# Editing a nanobody against a chromosome partitioning protein

Target, a chromosome partitioning protein from Alphaproteobacteria: MQVITIVQTKGGSGKTTTAMLLASAALNLGRRVTLIDGDVNAQLGRWRDSFELAAWESAQKPDWPESLAILSPPESVEGLLSLLEAEEARGVDLVVIDTRPGTHTDTEDFCLISDLVLIPARPVYAEWEMTHRAVLWMDDLRASIAEGERFPAVRVLVMDAGPKIIDAATREGGMAQLPKRDQDVLQEIQRLDHLDVIVPHSRILEQLGYHGPLGPAARANAKAPGGRLLADAITRQLEVAGLVLTGIDEVIPA

Starting nanobody, numbered sequentially along its chain: EVQLLESGGGEVQPGGSLRLSCAASGFTYRVVLSSWYRQAPGKQREWVSVINPRDRTEYAESVKGRFTISRDNAKNTLYLQMSSLRAEDTAVYYCAKLVWVIEGGIRGIRFYWGQGTLVTVKP

Here is the predicted structure of the unmutated complex.
């Protein structure tokens, strides 16, 4: 069973979206997934309810996957221990912990038991300080444990990137097309330990409450008359989610 | 192979003290959580205490102020100091550890349990 904790110092950084993407990718591989909603203001705890209330026009809405659970956060280290024991016994393959924003002791307890700490970052100047603070916080947490104690891998995931940012990161000469301050932010992120994948901005990601998990959503819309364009858009986003999961599997040692 | 061996159990009078030890061996990776559980005859196993890598400790309400969990990383040993023992503390005490392991090239979290040590508090 793998455990991933998603952290950020302020809200609105894409933590919940990242959890939903990872769940979609892992479910599409036939994995059992448990999401832990540590942020009661986030959409994660309401994701199933939002999906079940959504009125689809033409496609037959799929059932919520039996292999996806969303749980409330444990309130103690003992609660975390008990939850992880129960999820391992149920044959869960992946636990993703969506944490509350800010630097909290319970979030640190989640990080210390994880295989990976993931820091979602929008590549914009206004959010760079939040991303840098989260990285420094993980450095401080690493320094706070005894020498020789194991610490999880820590990686930045670039989220919600516009076309110019993607071009700057992936194409020769693309960086020169950005305003200087955006160049500086992207260069600073690229100096951090980051996943090679960049998650593009997507209206599909803005509508995850309507679509539910991306695998079932893509398949259901592909069967509907006139649903192919939407199914193709969802499938492209699921492919990005698969690249994120592959990037995670590459940085977690075998 | 990973092994957990508890010791320090025995008979004690009410109000007495015992120190339990859990020696750990065969770990390829560091332990992320260490804990004590107990099981009284005819009852379900209950959690007693936990300690994390930052020495954050938690206790069951029934043992708070009487029991102290600690560890010695140099000896790879977990301790439970029990004081002011009561008849209701009579149980088999188990150490349990949450451990990062690599098995068959797969990394994951697994639970390991000791065999237990008996604590008897006489009336």
């Amino acid at each position: 069973m793998q455990v991933i904790t998603i952290v950020q110092t302020k809200g609105g950084s894409g933590k919940t979206t990242t959890a939903m993407l990872l769940a979609s990718a892992a479910l599409n591989l036939g994995r059992r997934v448990t999401l832990i909603d540590g942020d009661v203001n986030a959409q994660l705890g309401r994701w199933r309810d939002s999906f079940e209330l959504a009125a689809w026009e033409s496609a037959q809405k799929p059932d919520w996957p039996e292999s996806l659970a969303i749980l409330s956060p444990p309130e103690s280290v003992e609660g975390l221990l008990s939850l992880l024991e129960a999820e391992e016994a149920r044959g869960v393959d992946l636990v993703v912990i969506d944490t509350r924003p800010g630097t909290h002791t319970d979030t640190e307890d989640f990080c210390l038991i994880s295989d990976l700490v993931l820091i979602p970052a929008r590549p914009v100047y206004a959010e760079w300080e939040m991303t840098h603070r989260a990285v420094l916080w993980m450095d401080d947490l690493r320094a706070s444990i005894a020498e020789g104690e194991r610490f999880p891998a820590v990686r930045v995931l670039v989220m919600d990137a516009g076309p110019k940012i993607i071009d700057a990161a992936t194409r020769e000469g693309g960086m020169a097309q950005l305003p200087k301050r955006d160049q500086d932010v992207l260069q600073e992120i690229q100096r951090l330990d980051h996943l090679d994948v960049i998650v593009p901005h997507s209206r599909i990601l803005e509508q995850l409450g309507y679509h539910g998990p991306l695998g079932p959503a893509a398949r259901a819309n592909a069967k509907a008359p006139g649903g192919r364009l939407l199914a193709d858009a969802i499938t492209r986003q699921l492919e990005v989610a698969g690249l994120v999961l592959t990037g995670i599997d590459e940085v977690i040692p075998a | 192979e990973v092994q957990l061996l508890e010791s320090g159990g025995g008979e004690v009078q009410p109000g007495g003290s015992l120190r339990l030890s859990c020696a750990a061996s065969g770990f390829t990776y560091r332990v992320v959580l260490s804990s004590w559980y107990r099981q009284a005859p005819g009852k379900q196993r209950e959690w007693v205490s936990v300690i994390n890598p930052r020495d954050r400790t938690e206790y069951a309400e029934s043992v708070k102020g009487r029991f102290t969990i600690s560890r010695d990383n140099a000896k790879n040993t977990l301790y439970l100091q029990m004081s002011s023992l009561r008849a209701e503390d009579t149980a088999v005490y188990y150490c349990a550890k949450l451990v990062w392991v690599i098995e068959g090239g797969i990394r994951g979290i697994r639970f390991y349990w000791g065999q237990g040590t008996l604590v008897t508090v006489k009336p």

All structures and binding effects described here are computed predictions, not measurements.

## Step 1: E58V

Problem: The starting nanobody is the first template, the design to beat. What does E58V, in CDR2, do to it?

Solution: The variant is a far poorer predicted binder, so the template stays. The binder's Glu58 lies against target Ser76 and Val77 and hydrogen-bonds to the backbone of Val77 and Glu78. With valine, no reliable binding pose emerges. A carboxylate suits the exposed backbone amides at the start of a helix, and valine probably forfeits that anchor.

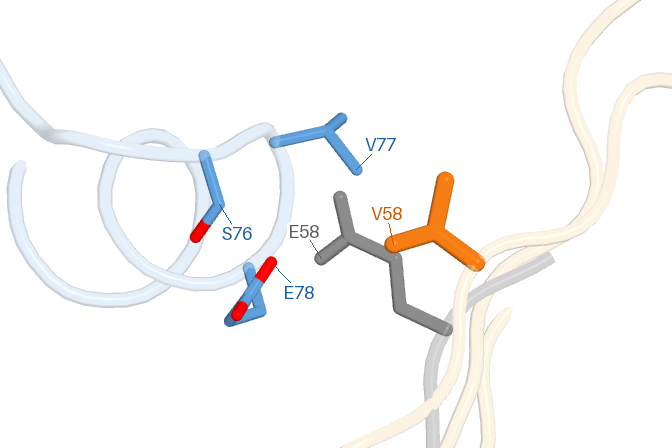
E58V beside target Ser76, Val77 and Glu78, with the old side chain gray, the new one orange and target residues blue. Here and below, any dashes link polar atoms that lie close in one sampled model; a bond that most other predictions lack is treated as absent in the text.

## Step 2: F111V

Problem: How does F111V, which shrinks a hydrophobic side chain in CDR3, fare?

Solution: It gives a much poorer predicted binder and is dropped. The template's Phe111 rests against Leu81 and Glu85 on a target helix. The variant cannot be placed with confidence, plausibly because valine is too short to cover that surface.

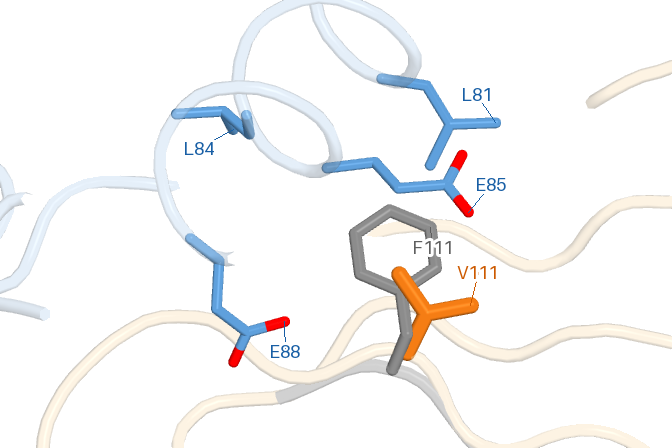
F111V overlaid on the template's pose, with target Leu81, Leu84, Glu85 and Glu88.

## Step 3: E58D

Problem: E58D shortens a CDR2 side chain while keeping its negative charge. What follows?

Solution: This is also a far poorer predicted binder, with no dependable pose, and the template stands. Charge alone appears insufficient: Glu58 probably needs its full length to reach the backbone of target Val77 and Glu78.

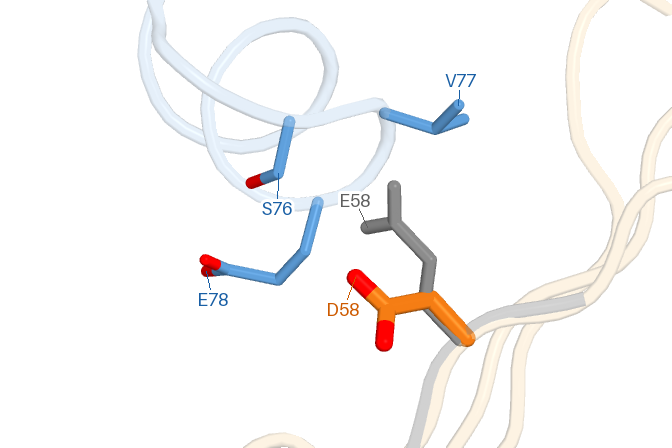
E58D overlaid on the template's pose, with target Ser76, Val77 and Glu78.

## Step 4: E103P

Problem: What happens when E103P puts a proline in CDR3?

Solution: A far poorer predicted binder results, and the edit is discarded. The binder's Glu103 has no persistent contact with the target and the variant's pose is uncertain, so contacts do not explain this. Proline restricts the backbone and may distort the loop.

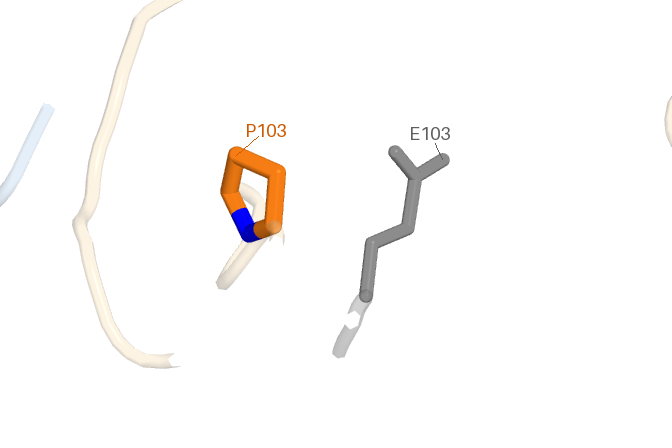
E103P overlaid on the template's pose, with no target residue near enough to draw.

## Step 5: V31R

Problem: V31R puts a long, positive side chain in CDR1. How does it compare?

Solution: The variant is a much poorer predicted binder and is set aside. The template's Val31 only grazes target Glu149. Arginine might seem a natural partner for that acid, but no convincing complex is predicted. Perhaps its bulk does not fit this part of the loop.

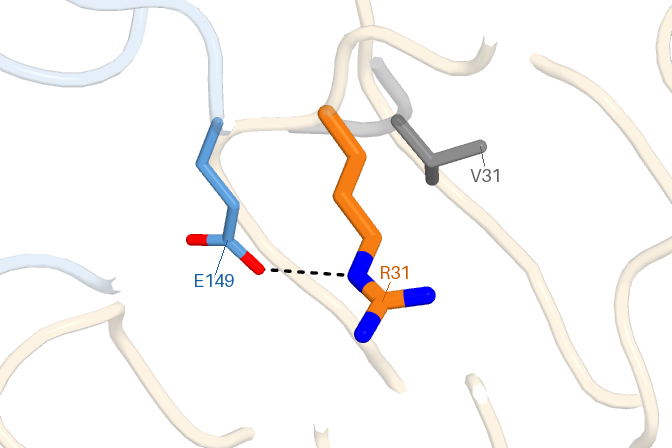
V31R beside target Glu149.

## Step 6: E58L

Problem: What comes of E58L, a nonpolar replacement of similar size in CDR2?

Solution: Leucine makes a far poorer predicted binder, without a trustworthy pose, so Glu58 stays. Like valine, its side chain cannot hydrogen-bond to the backbone of target Val77 and Glu78. Taken with aspartate, this suggests that both reach and polarity matter.

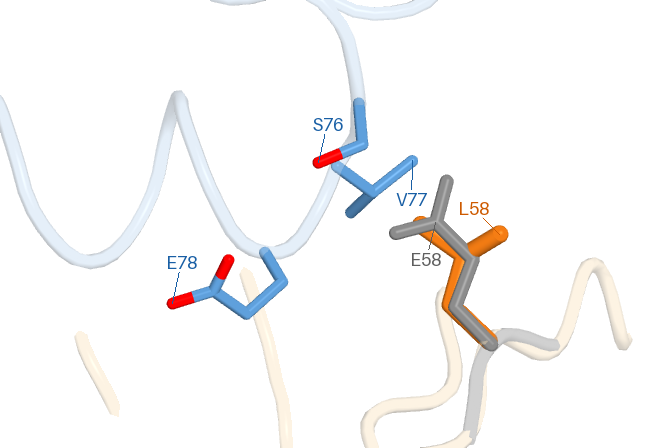
E58L overlaid on the template's pose, with target Ser76, Val77 and Glu78.

## Step 7: G105F

Problem: G105F adds an aromatic ring to CDR3. What is the effect?

Solution: The result is a far poorer predicted binder, and the template is unchanged. Contacts offer no explanation, since the binder's Gly105 makes no lasting ones with the target and the variant has no clear pose. The loop may need a backbone shape that glycine adopts easily.

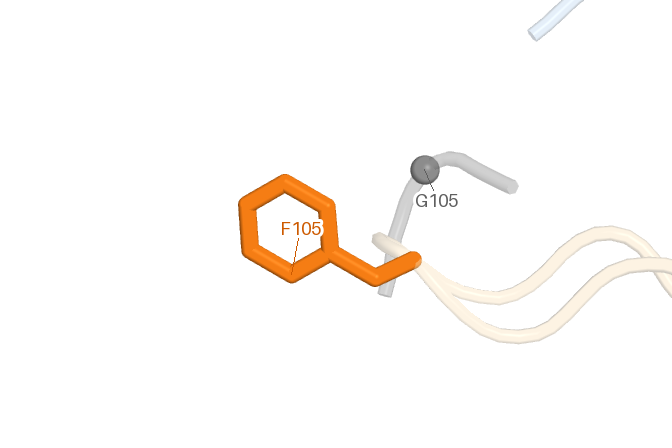
G105F overlaid on the template's pose, with no target residue within drawing range.

## Step 8: V32L

Problem: What does V32L, one extra carbon in CDR1, change?

Solution: It yields a far better predicted binder, which becomes the template. Val32 touches target Ile113, while Leu32 keeps that contact and also reaches target Arg150. The longer side chain probably fills the space between them more fully, burying more nonpolar surface.

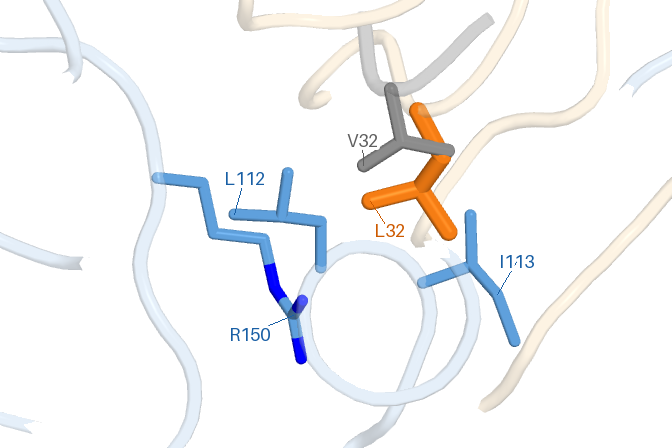
V32L with target Leu112, Ile113 and Arg150.

## Step 9: R54K and L98A

Problem: How does the template respond to R54K in CDR2 together with L98A in CDR3?

Solution: The pair makes a much poorer predicted binder, and neither edit is kept. Lys54 preserves arginine's salt bridge to target Glu108 and its contact with Leu141, but trades Leu112 and Ile145 for Ser144. Ala98 loses leucine's contact with target Leu84.

Elsewhere, the binder's Leu32 and Trp100 lose target Arg150. Its Pro53 gains a backbone hydrogen bond with target Ala146 and, along with Arg71, settles against target Glu149. Lost nonpolar contact may outweigh these gains, though neither edit can be blamed alone.

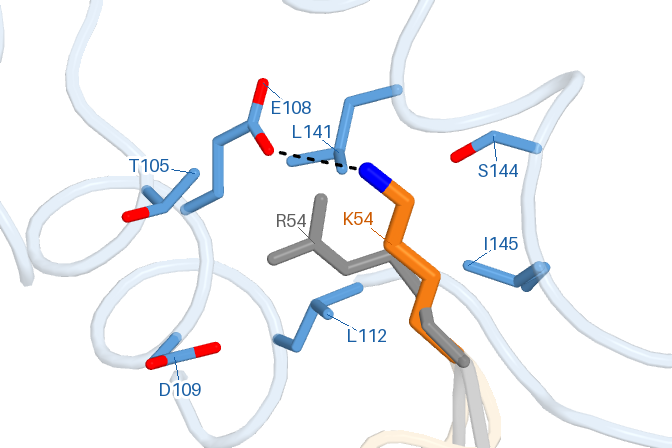
R54K with target residues including Glu108, Leu112, Leu141, Ser144 and Ile145.

## Step 10: R110N

Problem: R110N swaps a positive CDR3 side chain for a shorter, neutral one. Where does that leave the design?

Solution: It is a far poorer predicted binder, so Arg110 stays. Arginine lies against target Glu88 and forms a salt bridge with it, whereas asparagine finds no stable partner. The binder's Leu32 and Arg107 also lose touch with target Arg150 and Ile252, respectively, so the bridge may help seat the wider interface.

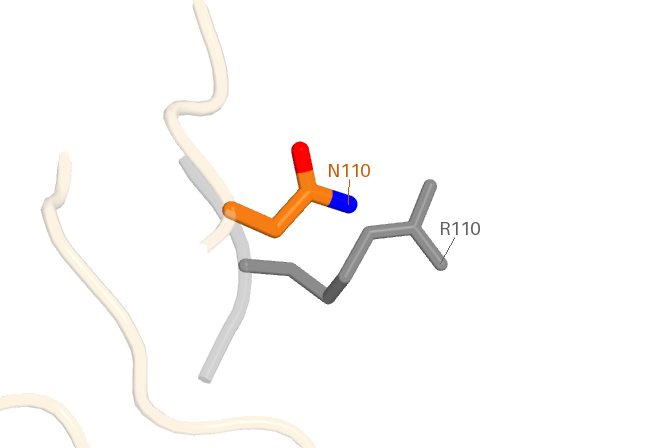
R110N with the template overlaid on the variant's pose and no target residue near enough to draw.

## Step 11: R30E and W100S

Problem: What results from combining R30E in CDR1 with W100S in CDR3?

Solution: This variant is a better predicted binder, and both edits join the template. Glu30 lies against target Arg150, as Arg30 does. Trp100 hydrogen-bonds to target Asp115 and contacts Arg150 and Pro253, while Ser100 merely brushes Asp115 and Arg150.

Replacing a like charge beside Arg150 with an opposite one may help, although no salt bridge is modelled. Because the edits come together, their separate effects are unknown.

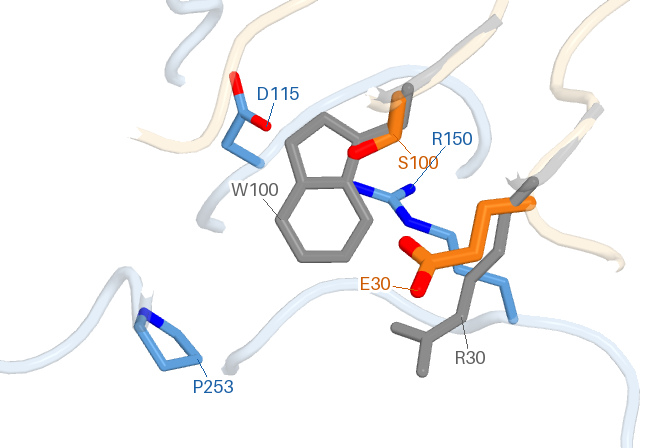
R30E and W100S with target Asp115, Arg150 and Pro253.

## Step 12: E58R and G108L

Problem: E58R reverses a charge in CDR2, and G108L adds a side chain in CDR3. How do they fare together?

Solution: They produce a far poorer predicted binder and are dropped. Arg58 still touches target Val77 but lacks glutamate's backbone hydrogen bonds. Leu108 rests against target Met1, which Gly108 only skims. The binder's Tyr37, Val50 and Arg107 lose contact with target Leu81, Glu78 and Ile252, respectively. The outcome fits the other edits at position 58, though G108L may contribute.

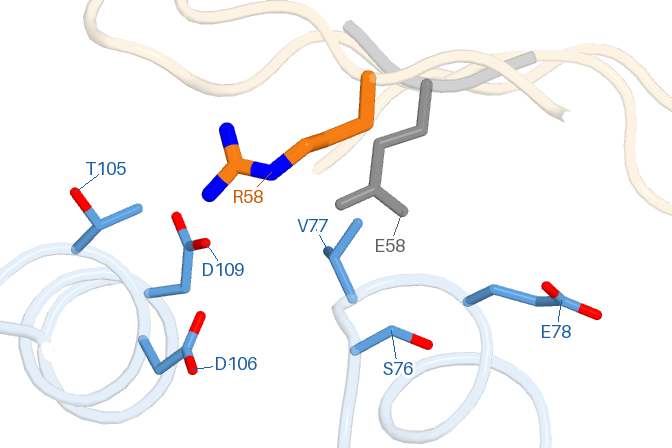
E58R with target Ser76, Val77, Glu78, Thr105, Asp106 and Asp109.

## Step 13: N52K

Problem: What does N52K, a longer and positive side chain in CDR2, bring?

Solution: A much poorer predicted binder emerges, so the template keeps Asn52. Asparagine hydrogen-bonds to target Asp109, while lysine forms a salt bridge with it and touches target Val77.

Other contacts appear, including a salt bridge from binder Arg45 to target Glu85. However, the binder's Leu33, Tyr37 and Val50 lose their respective contacts with target Val77, Leu81 and Glu78. Lysine may be too long here, gaining a charge pair at the cost of a close fit along that helix.

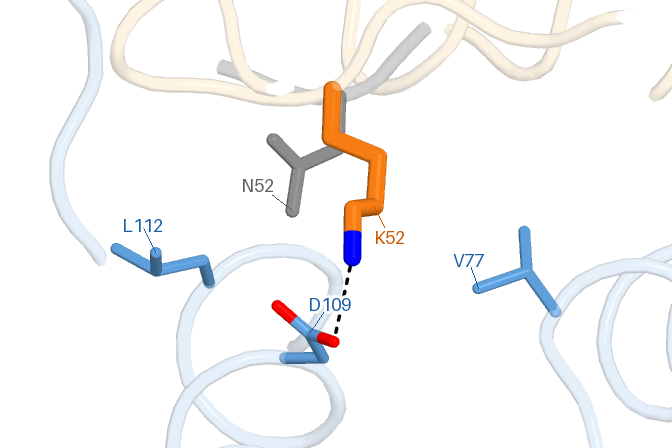
N52K with target Val77, Asp109 and Leu112.

## Step 14: R56H

Problem: R56H puts a compact, mostly neutral ring in CDR2. What is the outcome?

Solution: The variant is a better predicted binder and becomes the template. Arg56 touches target Thr105 and forms a salt bridge with Asp109, whereas His56 leans on target Val77.

The binder's Arg54 gains a hydrogen bond to the backbone of target Thr105 and gives up Leu141 and Ile145. In this model it pairs with both Glu108 and Asp109 of the target, which may make a second arginine nearby unnecessary.

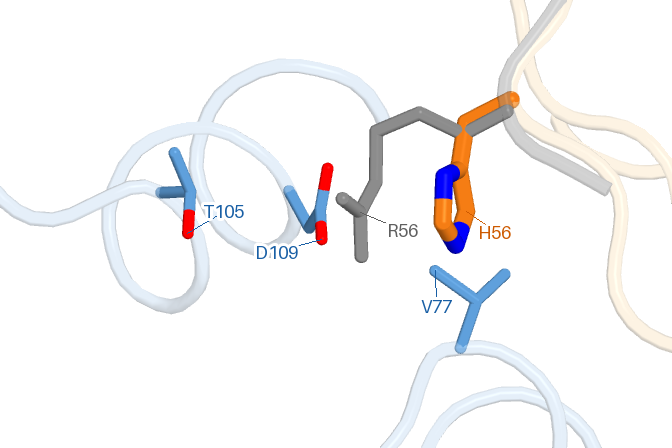
R56H with target Val77, Thr105 and Asp109.

## What this target wants from a binder

The best design of the series carries R30E, V32L, R56H and W100S. It is a far better predicted binder than the start, and its interface is modelled with confidence.

Final sequence: EVQLLESGGGEVQPGGSLRLSCAASGFTYEVLLSSWYRQAPGKQREWVSVINPRDHTEYAESVKGRFTISRDNAKNTLYLQMSSLRAEDTAVYYCAKLVSVIEGGIRGIRFYWGQGTLVTVKP

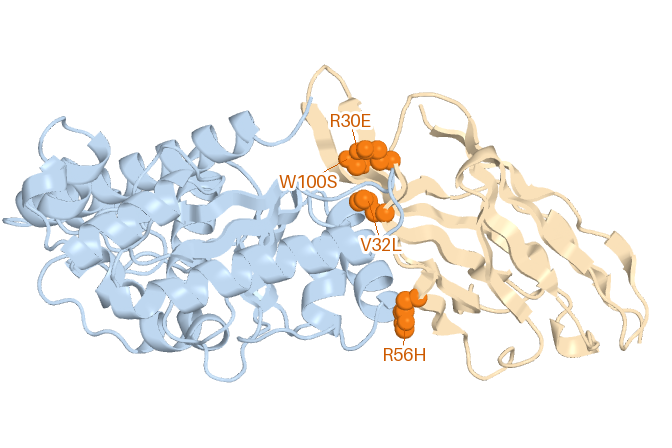
The whole final complex, with the target pale blue, the binder pale orange and side chains that differ from the start as orange spheres.

Along the target's helical surface from Val77 to Glu88, the predictions favor glutamate at binder position 58 for backbone hydrogen bonds, a large hydrophobic side chain such as phenylalanine at 111, and arginine at 110 opposite Glu88. Histidine is preferred to arginine at 56. The binder's Leu33, Tyr37, Trp47, Val50 and Leu98 also cover this surface, though none is edited alone.

Around target Ile113 and Arg150, they favor leucine over valine at binder position 32, and Glu30 with Ser100 as a pair. At the acidic target residues Glu108 and Asp109, the preferred design keeps a short, polar Asn52 and the longer Arg54.

The predictions argue against replacing the binder's Glu58, shrinking Phe111, neutralizing Arg110 or combining R54K with L98A. They also disfavor arginine at 31 and lysine at 52, despite nearby target acids, and proline at 103 or phenylalanine at 105, where loop shape may matter even without direct contact.